# Mutating a nanobody against thiamin-phosphate pyrophosphorylase

The target is thiamin-phosphate pyrophosphorylase from Bacteroidales: MTNLLFITHRTERYSYFESACMALEGGCKWIQLRMKDAPLEETEAVARRLKPLCKAQSAVLMIDDHVELAKKLRLDGVHLGRHDMPVEQARKVLGAGYIIGGTANTFEDIVRCYRAGADYLASVPFVLPQPNRI

The starting nanobody, numbered sequentially along its chain, is: DVQLQASGGGSVQAGGSLRLSCVASQNLEDFQMMGWYRQVPGSQRERVALIIDEKTDYAGSVEGRFTISRDNAKNSIYLQMNNLKPEDSAVYYCRAINSKIYWGQGTQVTVSS

Predicted complex (target, then binder):
């Protein structure tokens, strides 16, 4: 699995789906689907289209916030911001088979997220891998 | 499973045009991404053009000269290549992606000075 992470953005030229497709074409192997303020139905539709593409290209597909959708669609994991479902609760919902990422901007955040069971942490826009984990 | 049949290559003088075709064995609506790639011996295969839904994207070296298009009724994608240059000489491959990646066989394009 590569260290190239892409968090989806809508731009003037590309939709969220198209941006993820271009990232996969560029060789990104870690896609985080994030669709700010989009209805859940729209987010689900994009995730359903991205899942087979990511599988075909051996890329990880994460979703921002939507723990229950990640479970429903059997995505690879979820990324959680500071105001999303707590990491501990998300681990209880998803179990051991999912990747859970947290957001950390301070040392206290880092310690709290890893103790709660996060697999990695990101400071927007960067990702901090969990030290020495398999 | 899925077959992609590419055709339309050949030899042409610089400044000339060619149209490549790629016919899929099933509906194009089953694919999320389709495109054309090219390869010169000894080099990596490079992206030429992509189509994602209605959005197209081109390598900078071909933008303005090449056009990718789709005809769902004929299960085909095309690459119209205008104002061809010797640097465009390569084997061209079509590709389609859904839960798997499918490649067509190559079609040779040769552009002479």
């Amino acid at each position: 699995m590569t260290n190239l992470l892409f968090i989806t953005h809508r731009t003037e030229r590309y939709s969220y789906f198209e941006s993820a497709c271009m990232a996969l074409e560029g060789g990104c192997k870690w896609i985080q689907l994030r669709m700010k303020d989009a209805p859940l139905e729209e987010t689900e539709a994009v995730a359903r289209r991205l899942k087979p593409l990511c599988k075909a290209q051996s890329a990880v597909l994460m979703i921002d916030d939507h723990v229950e959708l990640a479970k429903k669609l059997r995505l690879d994991g979820v990324h959680l911001g500071r105001h999303d479902m707590p990491v501990e609760q998300a681990r209880k919902v998803l179990g051991a088979g999912y990747i859970i990422g947290g957001t950390a901007n301070t040392f206290e955040d880092i310690v709290r997220c890893y103790r709660a069971g996060a697999d990695y942490l990101a400071s927007v826009p960067f990702v901090l891998p969990q030290p020495n984990r398999i | 499973d899925v077959q992609l049949q590419a055709s339309g290559g050949g030899s042409v003088q610089a400044g000339g045009s060619l149209r490549l075709s790629c016919v899929a064995s099933q509906n194009l609506e089953d694919f999320q991404m389709m495109g054309w790639y090219r390869q010169v011996p000894g080099s990596q295969r490079e992206r030429v053009a992509l189509i994602i839904d209605e959005k197209t994207d081109y390598a900078g070296s071909v933008e303005g000269r090449f056009t990718i298009s789709r005809d769902n009724a004929k299960n085909s994608i095309y690459l119209q290549m205008n104002n061809l240059k010797p640097e465009d000489s390569a084997v061209y491959y079509c590709r389609a992606i859904n839960s798997k990646i499918y490649w067509g066989q190559g079609t040779q394009v040769t552009v002479s000075s």

All structures and binding outcomes here are computed, not measured.

## Candidate 1: p.Thr56Arg

Would the p.Thr56Arg variant bind more weakly than the starting design, or more strongly?

Prediction: More strongly, most likely. In CDR2, Thr56 only grazes target Arg13, and Arg56 makes no steady target contact. Binder Lys55 also now sits near the like charge of target Arg13, so the contacts do not explain the gain. This candidate becomes the template, the best design so far, on which further mutations are made.

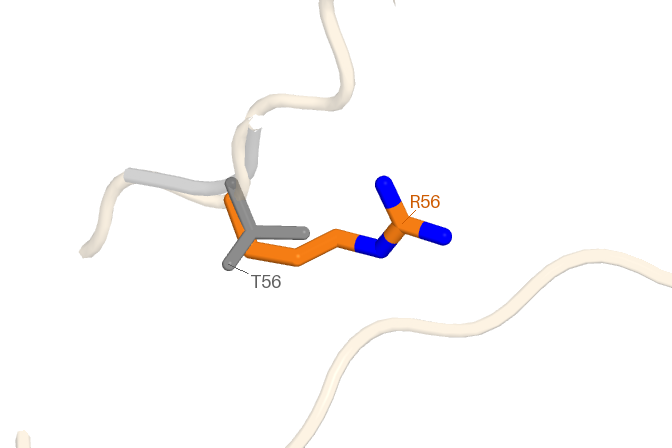
Close-up of p.Thr56Arg, old side chain gray and new orange, with no target residue (blue elsewhere) near enough to draw. Throughout, dashed lines are the polar contacts of just the one model drawn; only those that persist from model to model count as bonds in the text.

## Candidate 2: p.Leu50Gly and p.Arg95Tyr

What is the binding outcome of p.Leu50Gly with p.Arg95Tyr?

Prediction: A large reduction. In the template, Leu50 of CDR2 rests against target Met22 and Glu25, while Arg95 of CDR3 forms a salt bridge with that glutamate. The candidate has no reliable bound structure. Glycine removes a packing side chain and tyrosine a positive charge, so either could be responsible. Neither is kept.

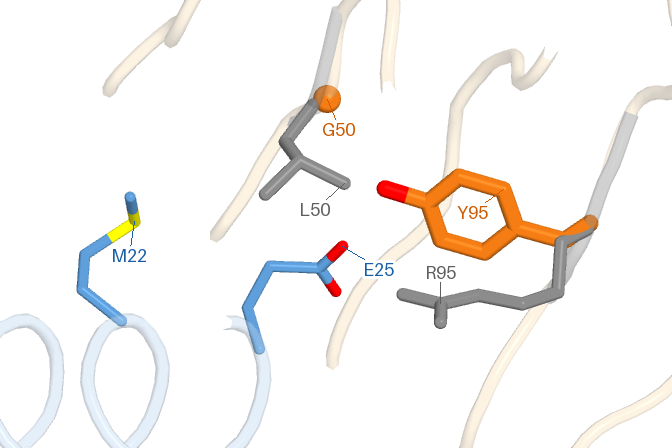
p.Leu50Gly and p.Arg95Tyr overlaid on the template's pose, with target Met22 and Glu25.

## Candidate 3: p.Met33Phe

Would p.Met33Phe compromise the binder's hold on the target?

Prediction: Yes, probably severely. Met33 of CDR1 lies against the target's helical residues Cys21 and Leu53, and with phenylalanine the binder cannot be placed confidently. Both side chains are hydrophobic, which points to shape: flexible methionine may fit where a rigid ring cannot. Met33 stays.

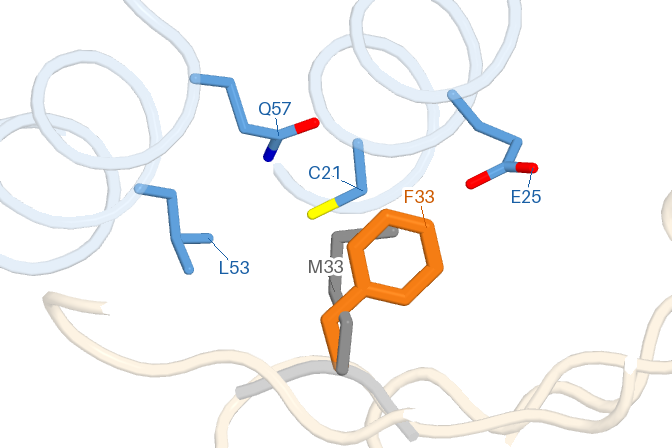
p.Met33Phe among target Cys21, Glu25, Leu53 and Gln57.

## Candidate 4: p.Ile101Val

Would the nanobody bind better or worse after p.Ile101Val?

Prediction: Neither; it should be similar. Ile101 of CDR3 touches target Ala56, and valine does the same. Isoleucine's extra carbon apparently adds little against this small side chain. The template is unchanged.

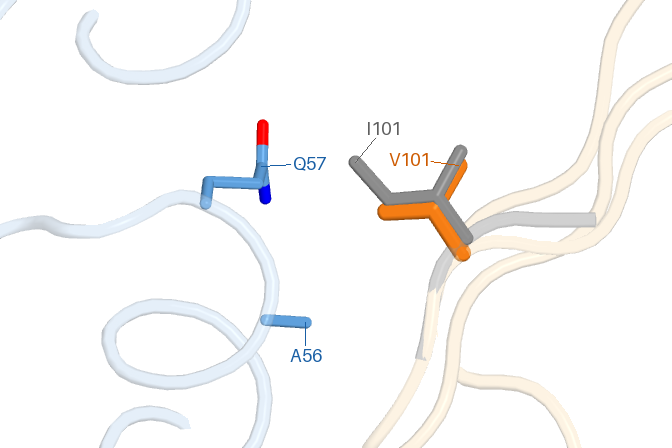
p.Ile101Val beside target Ala56 and Gln57.

## Candidate 5: p.Asp57Tyr and p.Asn98His

Would a variant with p.Asp57Tyr and p.Asn98His bind less well than the template?

Prediction: Yes, far less well. Asp57 of CDR2 hydrogen-bonds to target Tyr14 and contacts Met22; tyrosine touches both but loses the bond. Binder Leu50 parts from target Met22. Binder Lys55 gives up its packing against target Tyr14, though it gains a salt bridge to Glu18 and escapes the charge of Arg13.

In CDR3, either residue at position 98 only brushes the target. That makes position 57 the likelier cause, without isolating it. Both mutations are dropped.

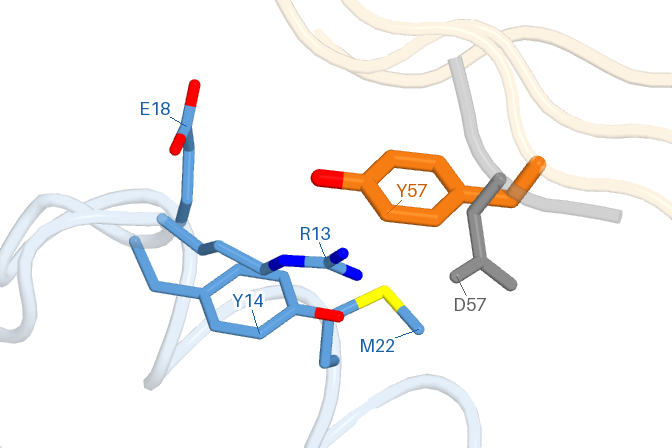
p.Asp57Tyr with target Arg13, Tyr14, Glu18 and Met22.

## Candidate 6: p.Ile52Trp

Would the p.Ile52Trp variant be a weaker binder than the template, or a stronger one?

Prediction: Much weaker, most likely. Ile52 of CDR2 nestles against a hydrophobic target patch of Phe17, Cys21 and Met22. No convincing complex emerges with tryptophan, whose double ring is probably too large for the space. Ile52 is retained.

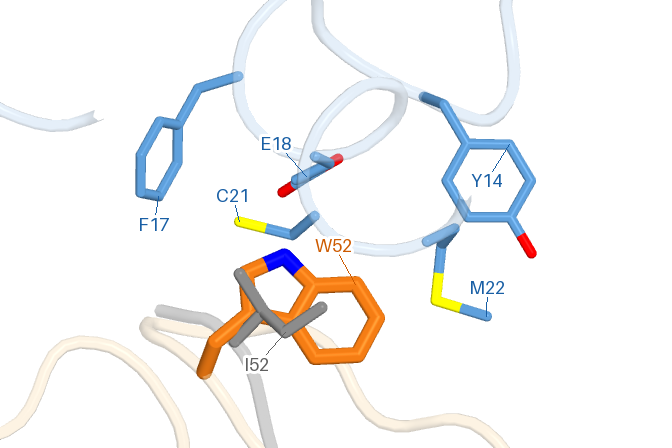
p.Ile52Trp overlaid on the template's pose, with target Tyr14, Phe17, Glu18, Cys21 and Met22.

## Candidate 7: p.Gln32Leu and p.Ile97Glu

What follows for binding from p.Gln32Leu with p.Ile97Glu?

Prediction: A steep reduction. Gln32 of CDR1 hydrogen-bonds to target Arg49 and touches Phe17 and Leu53, and Ile97 of CDR3 also leans on that leucine. The candidate's placement is uncertain. One mutation removes a hydrogen-bonding group and the other puts charge beside a nonpolar surface, but this pair alone cannot separate their effects. The template stands.

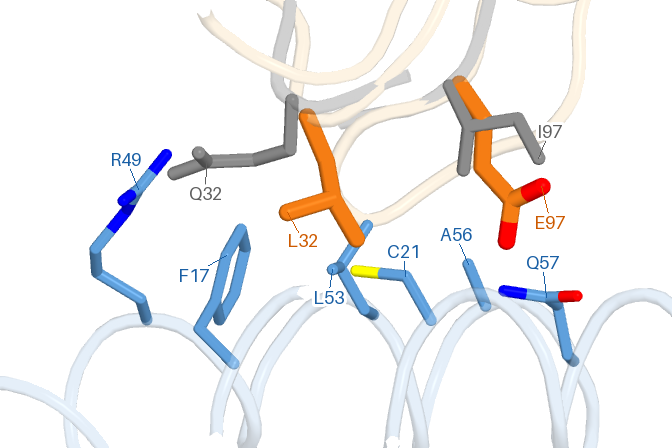
p.Gln32Leu and p.Ile97Glu overlaid on the template's pose, near target residues including Phe17, Arg49 and Leu53.

## Candidate 8: p.Leu50Glu and p.Asp57Phe

Would p.Leu50Glu with p.Asp57Phe loosen the binder's grip?

Prediction: Yes, probably greatly. No dependable binding arrangement is found. Judging from the template, glutamate at binder position 50 would face the like charge of target Glu25 and suit Met22 poorly, while phenylalanine at 57 cannot keep the hydrogen bond to target Tyr14. Either could hurt, and neither is carried forward.

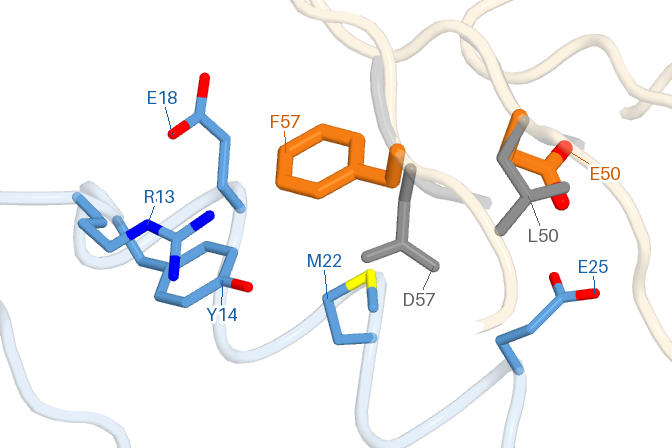
p.Leu50Glu and p.Asp57Phe with target Arg13, Tyr14, Glu18, Met22 and Glu25.

## Candidate 9: p.Asp53Asn

Would binding be better or worse after p.Asp53Asn?

Prediction: Far worse, apparently. Asp53 of CDR2 forms a salt bridge with target Arg49, and the asparagine variant finds no clear seat on the target. Asparagine has nearly the same size and shape but is neutral, so the negative charge is probably what matters. Asp53 stays.

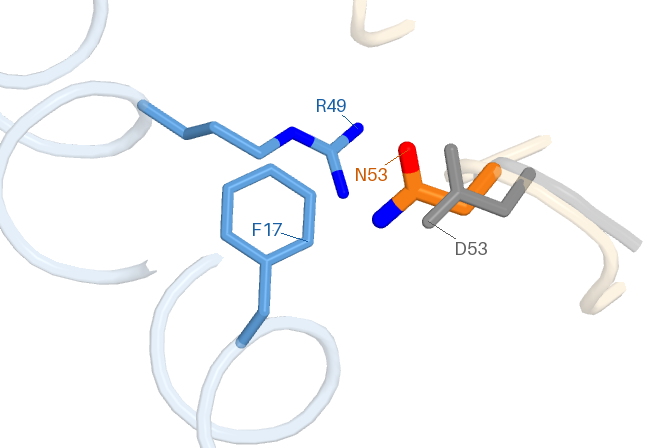
p.Asp53Asn overlaid on the template's pose, with target Phe17 and Arg49.

## Candidate 10: p.Ile97Glu

Would a variant with p.Ile97Glu alone bind less well than the template?

Prediction: Yes, much less well. Binder Ile97 covers target Leu53, and glutamate leaves no trustworthy complex. A carboxylate there would probably lose contact with water and gain no partner. This mutation alone suffices for a loss like that of candidate 7, and it is discarded.

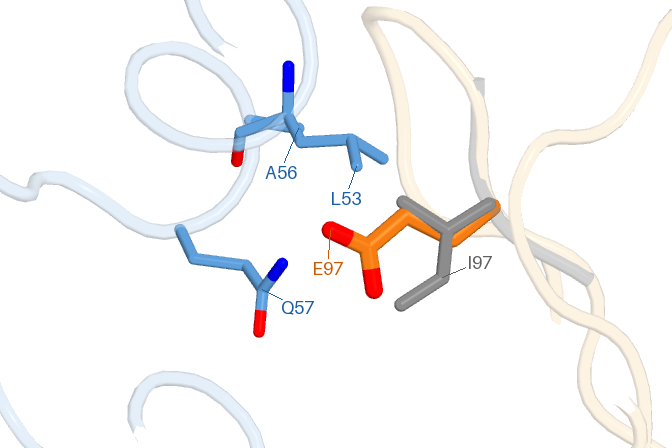
p.Ile97Glu overlaid on the template's pose, with target Leu53, Ala56 and Gln57.

## Candidate 11: p.Asp57Asn

Would the p.Asp57Asn variant bind more weakly than the template, or more strongly?

Prediction: More weakly, most likely. Asparagine preserves both the hydrogen bond to target Tyr14 and the contact with Met22, so these do not explain the loss. The missing charge may, since Asp57 pairs with target Arg13 in the starting design. The template keeps aspartate.

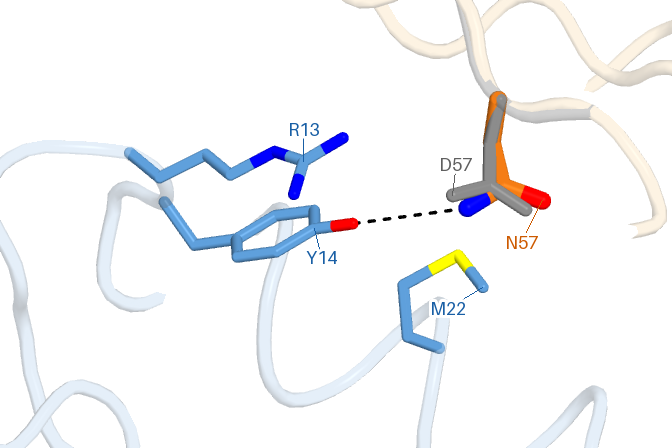
p.Asp57Asn beside target Arg13, Tyr14 and Met22.

## Candidate 12: p.Met33Ile

What is the binding outcome of p.Met33Ile?

Prediction: A reduction. Isoleucine reaches target Cys21 and Leu53 as methionine does, and binder Lys55 adds packing against target Arg13, so no lost contact accounts for it. Together with the phenylalanine result, this suggests that the site prefers an unbranched, flexible chain. Met33 remains.

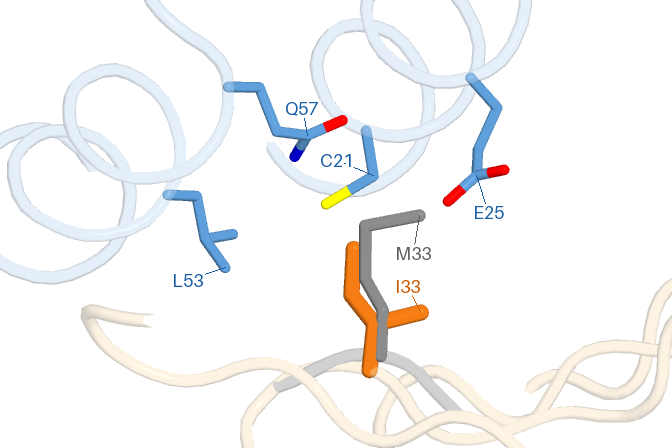
p.Met33Ile among target Cys21, Glu25, Leu53 and Gln57.

## Candidate 13: p.Asp57Thr

Would p.Asp57Thr compromise the binder's hold?

Prediction: Yes, probably badly. Threonine still touches target Met22 but makes no hydrogen bond to Tyr14, and binder Leu50 loses its own contact with Met22. Asparagine, also neutral, keeps both interactions and costs less, suggesting that they count in addition to charge. The mutation is set aside.

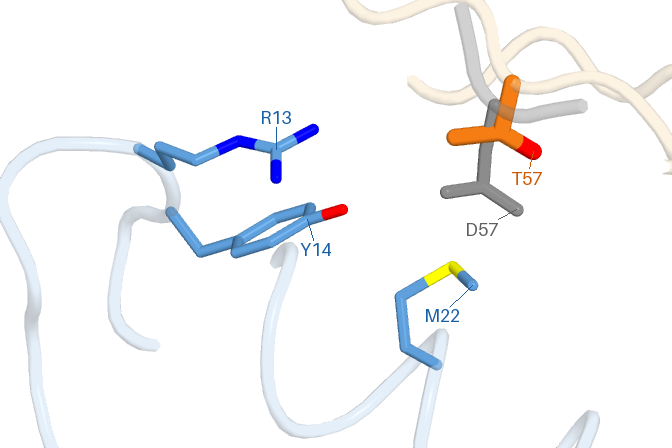
p.Asp57Thr beside target Arg13, Tyr14 and Met22.

## Candidate 14: p.Gln32Leu and p.Ser99Asp

Would the nanobody bind better or worse after p.Gln32Leu with p.Ser99Asp?

Prediction: Better. Leu32 gives up glutamine's hydrogen bond to target Arg49 but packs against that residue and Pro52, while still touching Phe17 and Leu53. In CDR3, Ser99 only skims target Pro52 and Ala56, whereas Asp99 settles against Pro52.

Broader coverage of this largely nonpolar helical surface plausibly outweighs the lost bond, though neither mutation can be credited alone. This candidate becomes the template.

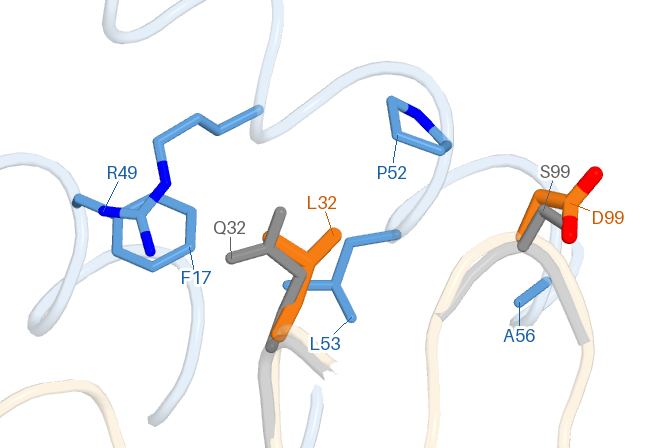
p.Gln32Leu and p.Ser99Asp with target Phe17, Arg49, Pro52, Leu53 and Ala56.

## Candidate 15: p.Leu50Tyr and p.Asp99Ile

Would a variant with p.Leu50Tyr and p.Asp99Ile bind less well than the new template?

Prediction: Yes, by a wide margin. It cannot be positioned reliably on the target. Tyrosine may crowd target Met22 and Glu25, where binder Leu50 fits, and isoleucine may disturb the contact that Asp99 makes with target Pro52. Their shares are unknown, and neither is kept.

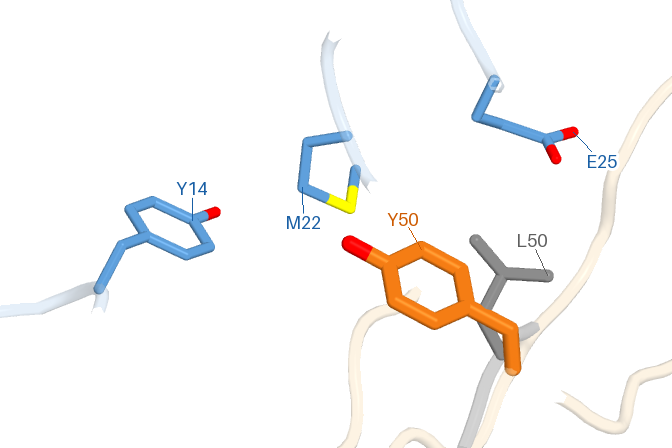
p.Leu50Tyr overlaid on the template's pose, with target Tyr14, Met22 and Glu25.

## Candidate 16: p.Leu50Tyr and p.Lys55Asn

Would p.Leu50Tyr with p.Lys55Asn give a weaker binder than the template, or a stronger one?

Prediction: Far weaker, most likely. Again no credible complex appears. Lys55 of CDR2 hydrogen-bonds to the backbone of target Arg13 and lies along Tyr14 and Glu18, which shorter asparagine may not reach. Sharing p.Leu50Tyr with candidate 15 casts suspicion on the tyrosine, but neither candidate isolates it. The template is unchanged.

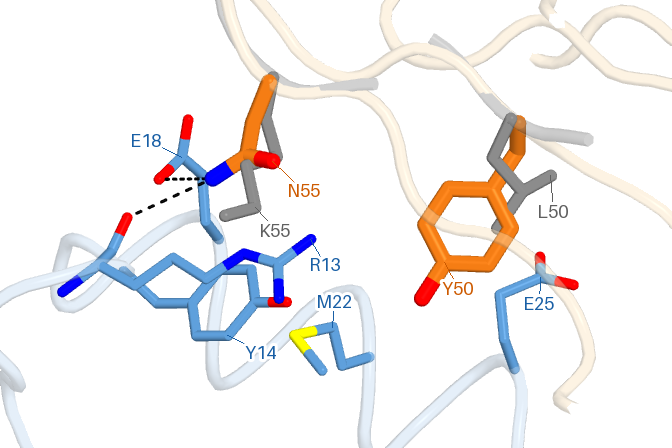
p.Leu50Tyr and p.Lys55Asn with target Arg13, Tyr14, Glu18, Met22 and Glu25.

## Candidate 17: p.Ile97Thr

What change in binding comes with p.Ile97Thr?

Prediction: No meaningful shift. Threonine maintains isoleucine's contact with target Leu53, and binder Asp57 gains a salt bridge to target Arg13 without net benefit. Threonine is neutral and branched like isoleucine, which may be why it is tolerated where glutamate is not. The template keeps Ile97.

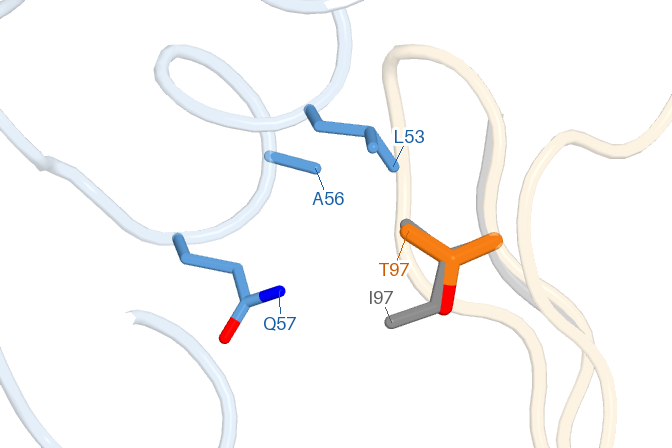
p.Ile97Thr beside target Leu53, Ala56 and Gln57.

## Candidate 18: p.Asp53Tyr

Would p.Asp53Tyr weaken the binder's hold?

Prediction: Yes, probably drastically. Tyrosine cannot reproduce the salt bridge from Asp53 to target Arg49, and the binding mode becomes uncertain. Bulk may contribute, but the much smaller asparagine also fares very poorly, so lost charge is the simplest shared explanation. Asp53 is retained.

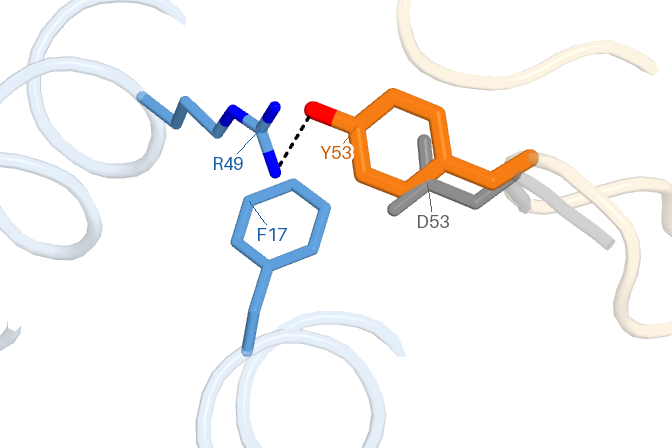
p.Asp53Tyr overlaid on the template's pose, with target Phe17 and Arg49.

## The design with p.Gln32Leu, p.Thr56Arg and p.Ser99Asp

Candidate 14 is the best overall. It is predicted to bind far better than the starting design, with moderate confidence in the modelled interface.

Its sequence is: DVQLQASGGGSVQAGGSLRLSCVASQNLEDFLMMGWYRQVPGSQRERVALIIDEKRDYAGSVEGRFTISRDNAKNSIYLQMNNLKPEDSAVYYCRAINDKIYWGQGTQVTVSS

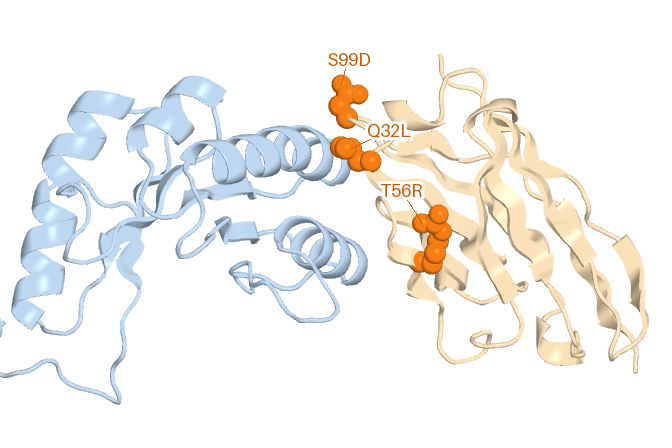
The final complex, target pale blue and binder pale orange, with the side chains changed from the start as orange spheres.

## What does this target want from a binder?

The predictions favor moderately sized hydrophobic side chains over the target's helical patch of Phe17, Cys21, Met22, Pro52 and Leu53. The binder supplies Leu32, Met33, Leu50, Ile52 and Ile97, with Leu32 favored in combination with Asp99. Threonine is tolerated at binder position 97 and valine at 101, while arginine is favored at 56 for reasons the contacts do not reveal.

Around that patch, the predictions favor matched polar partners: binder Asp53 for target Arg49, and binder Asp57 for target Tyr14. The best design also retains Tyr37, Arg47 and Arg95 around target Glu25, and Lys55 at the backbone of target Arg13, although none of these is tested alone.

The predictions argue against large rings at binder positions 33 and 52, branching at 33, glutamate at 97, and loss of either aspartate at 53 or 57. Replacing Leu50 also looks risky, though that evidence comes entirely from paired mutations.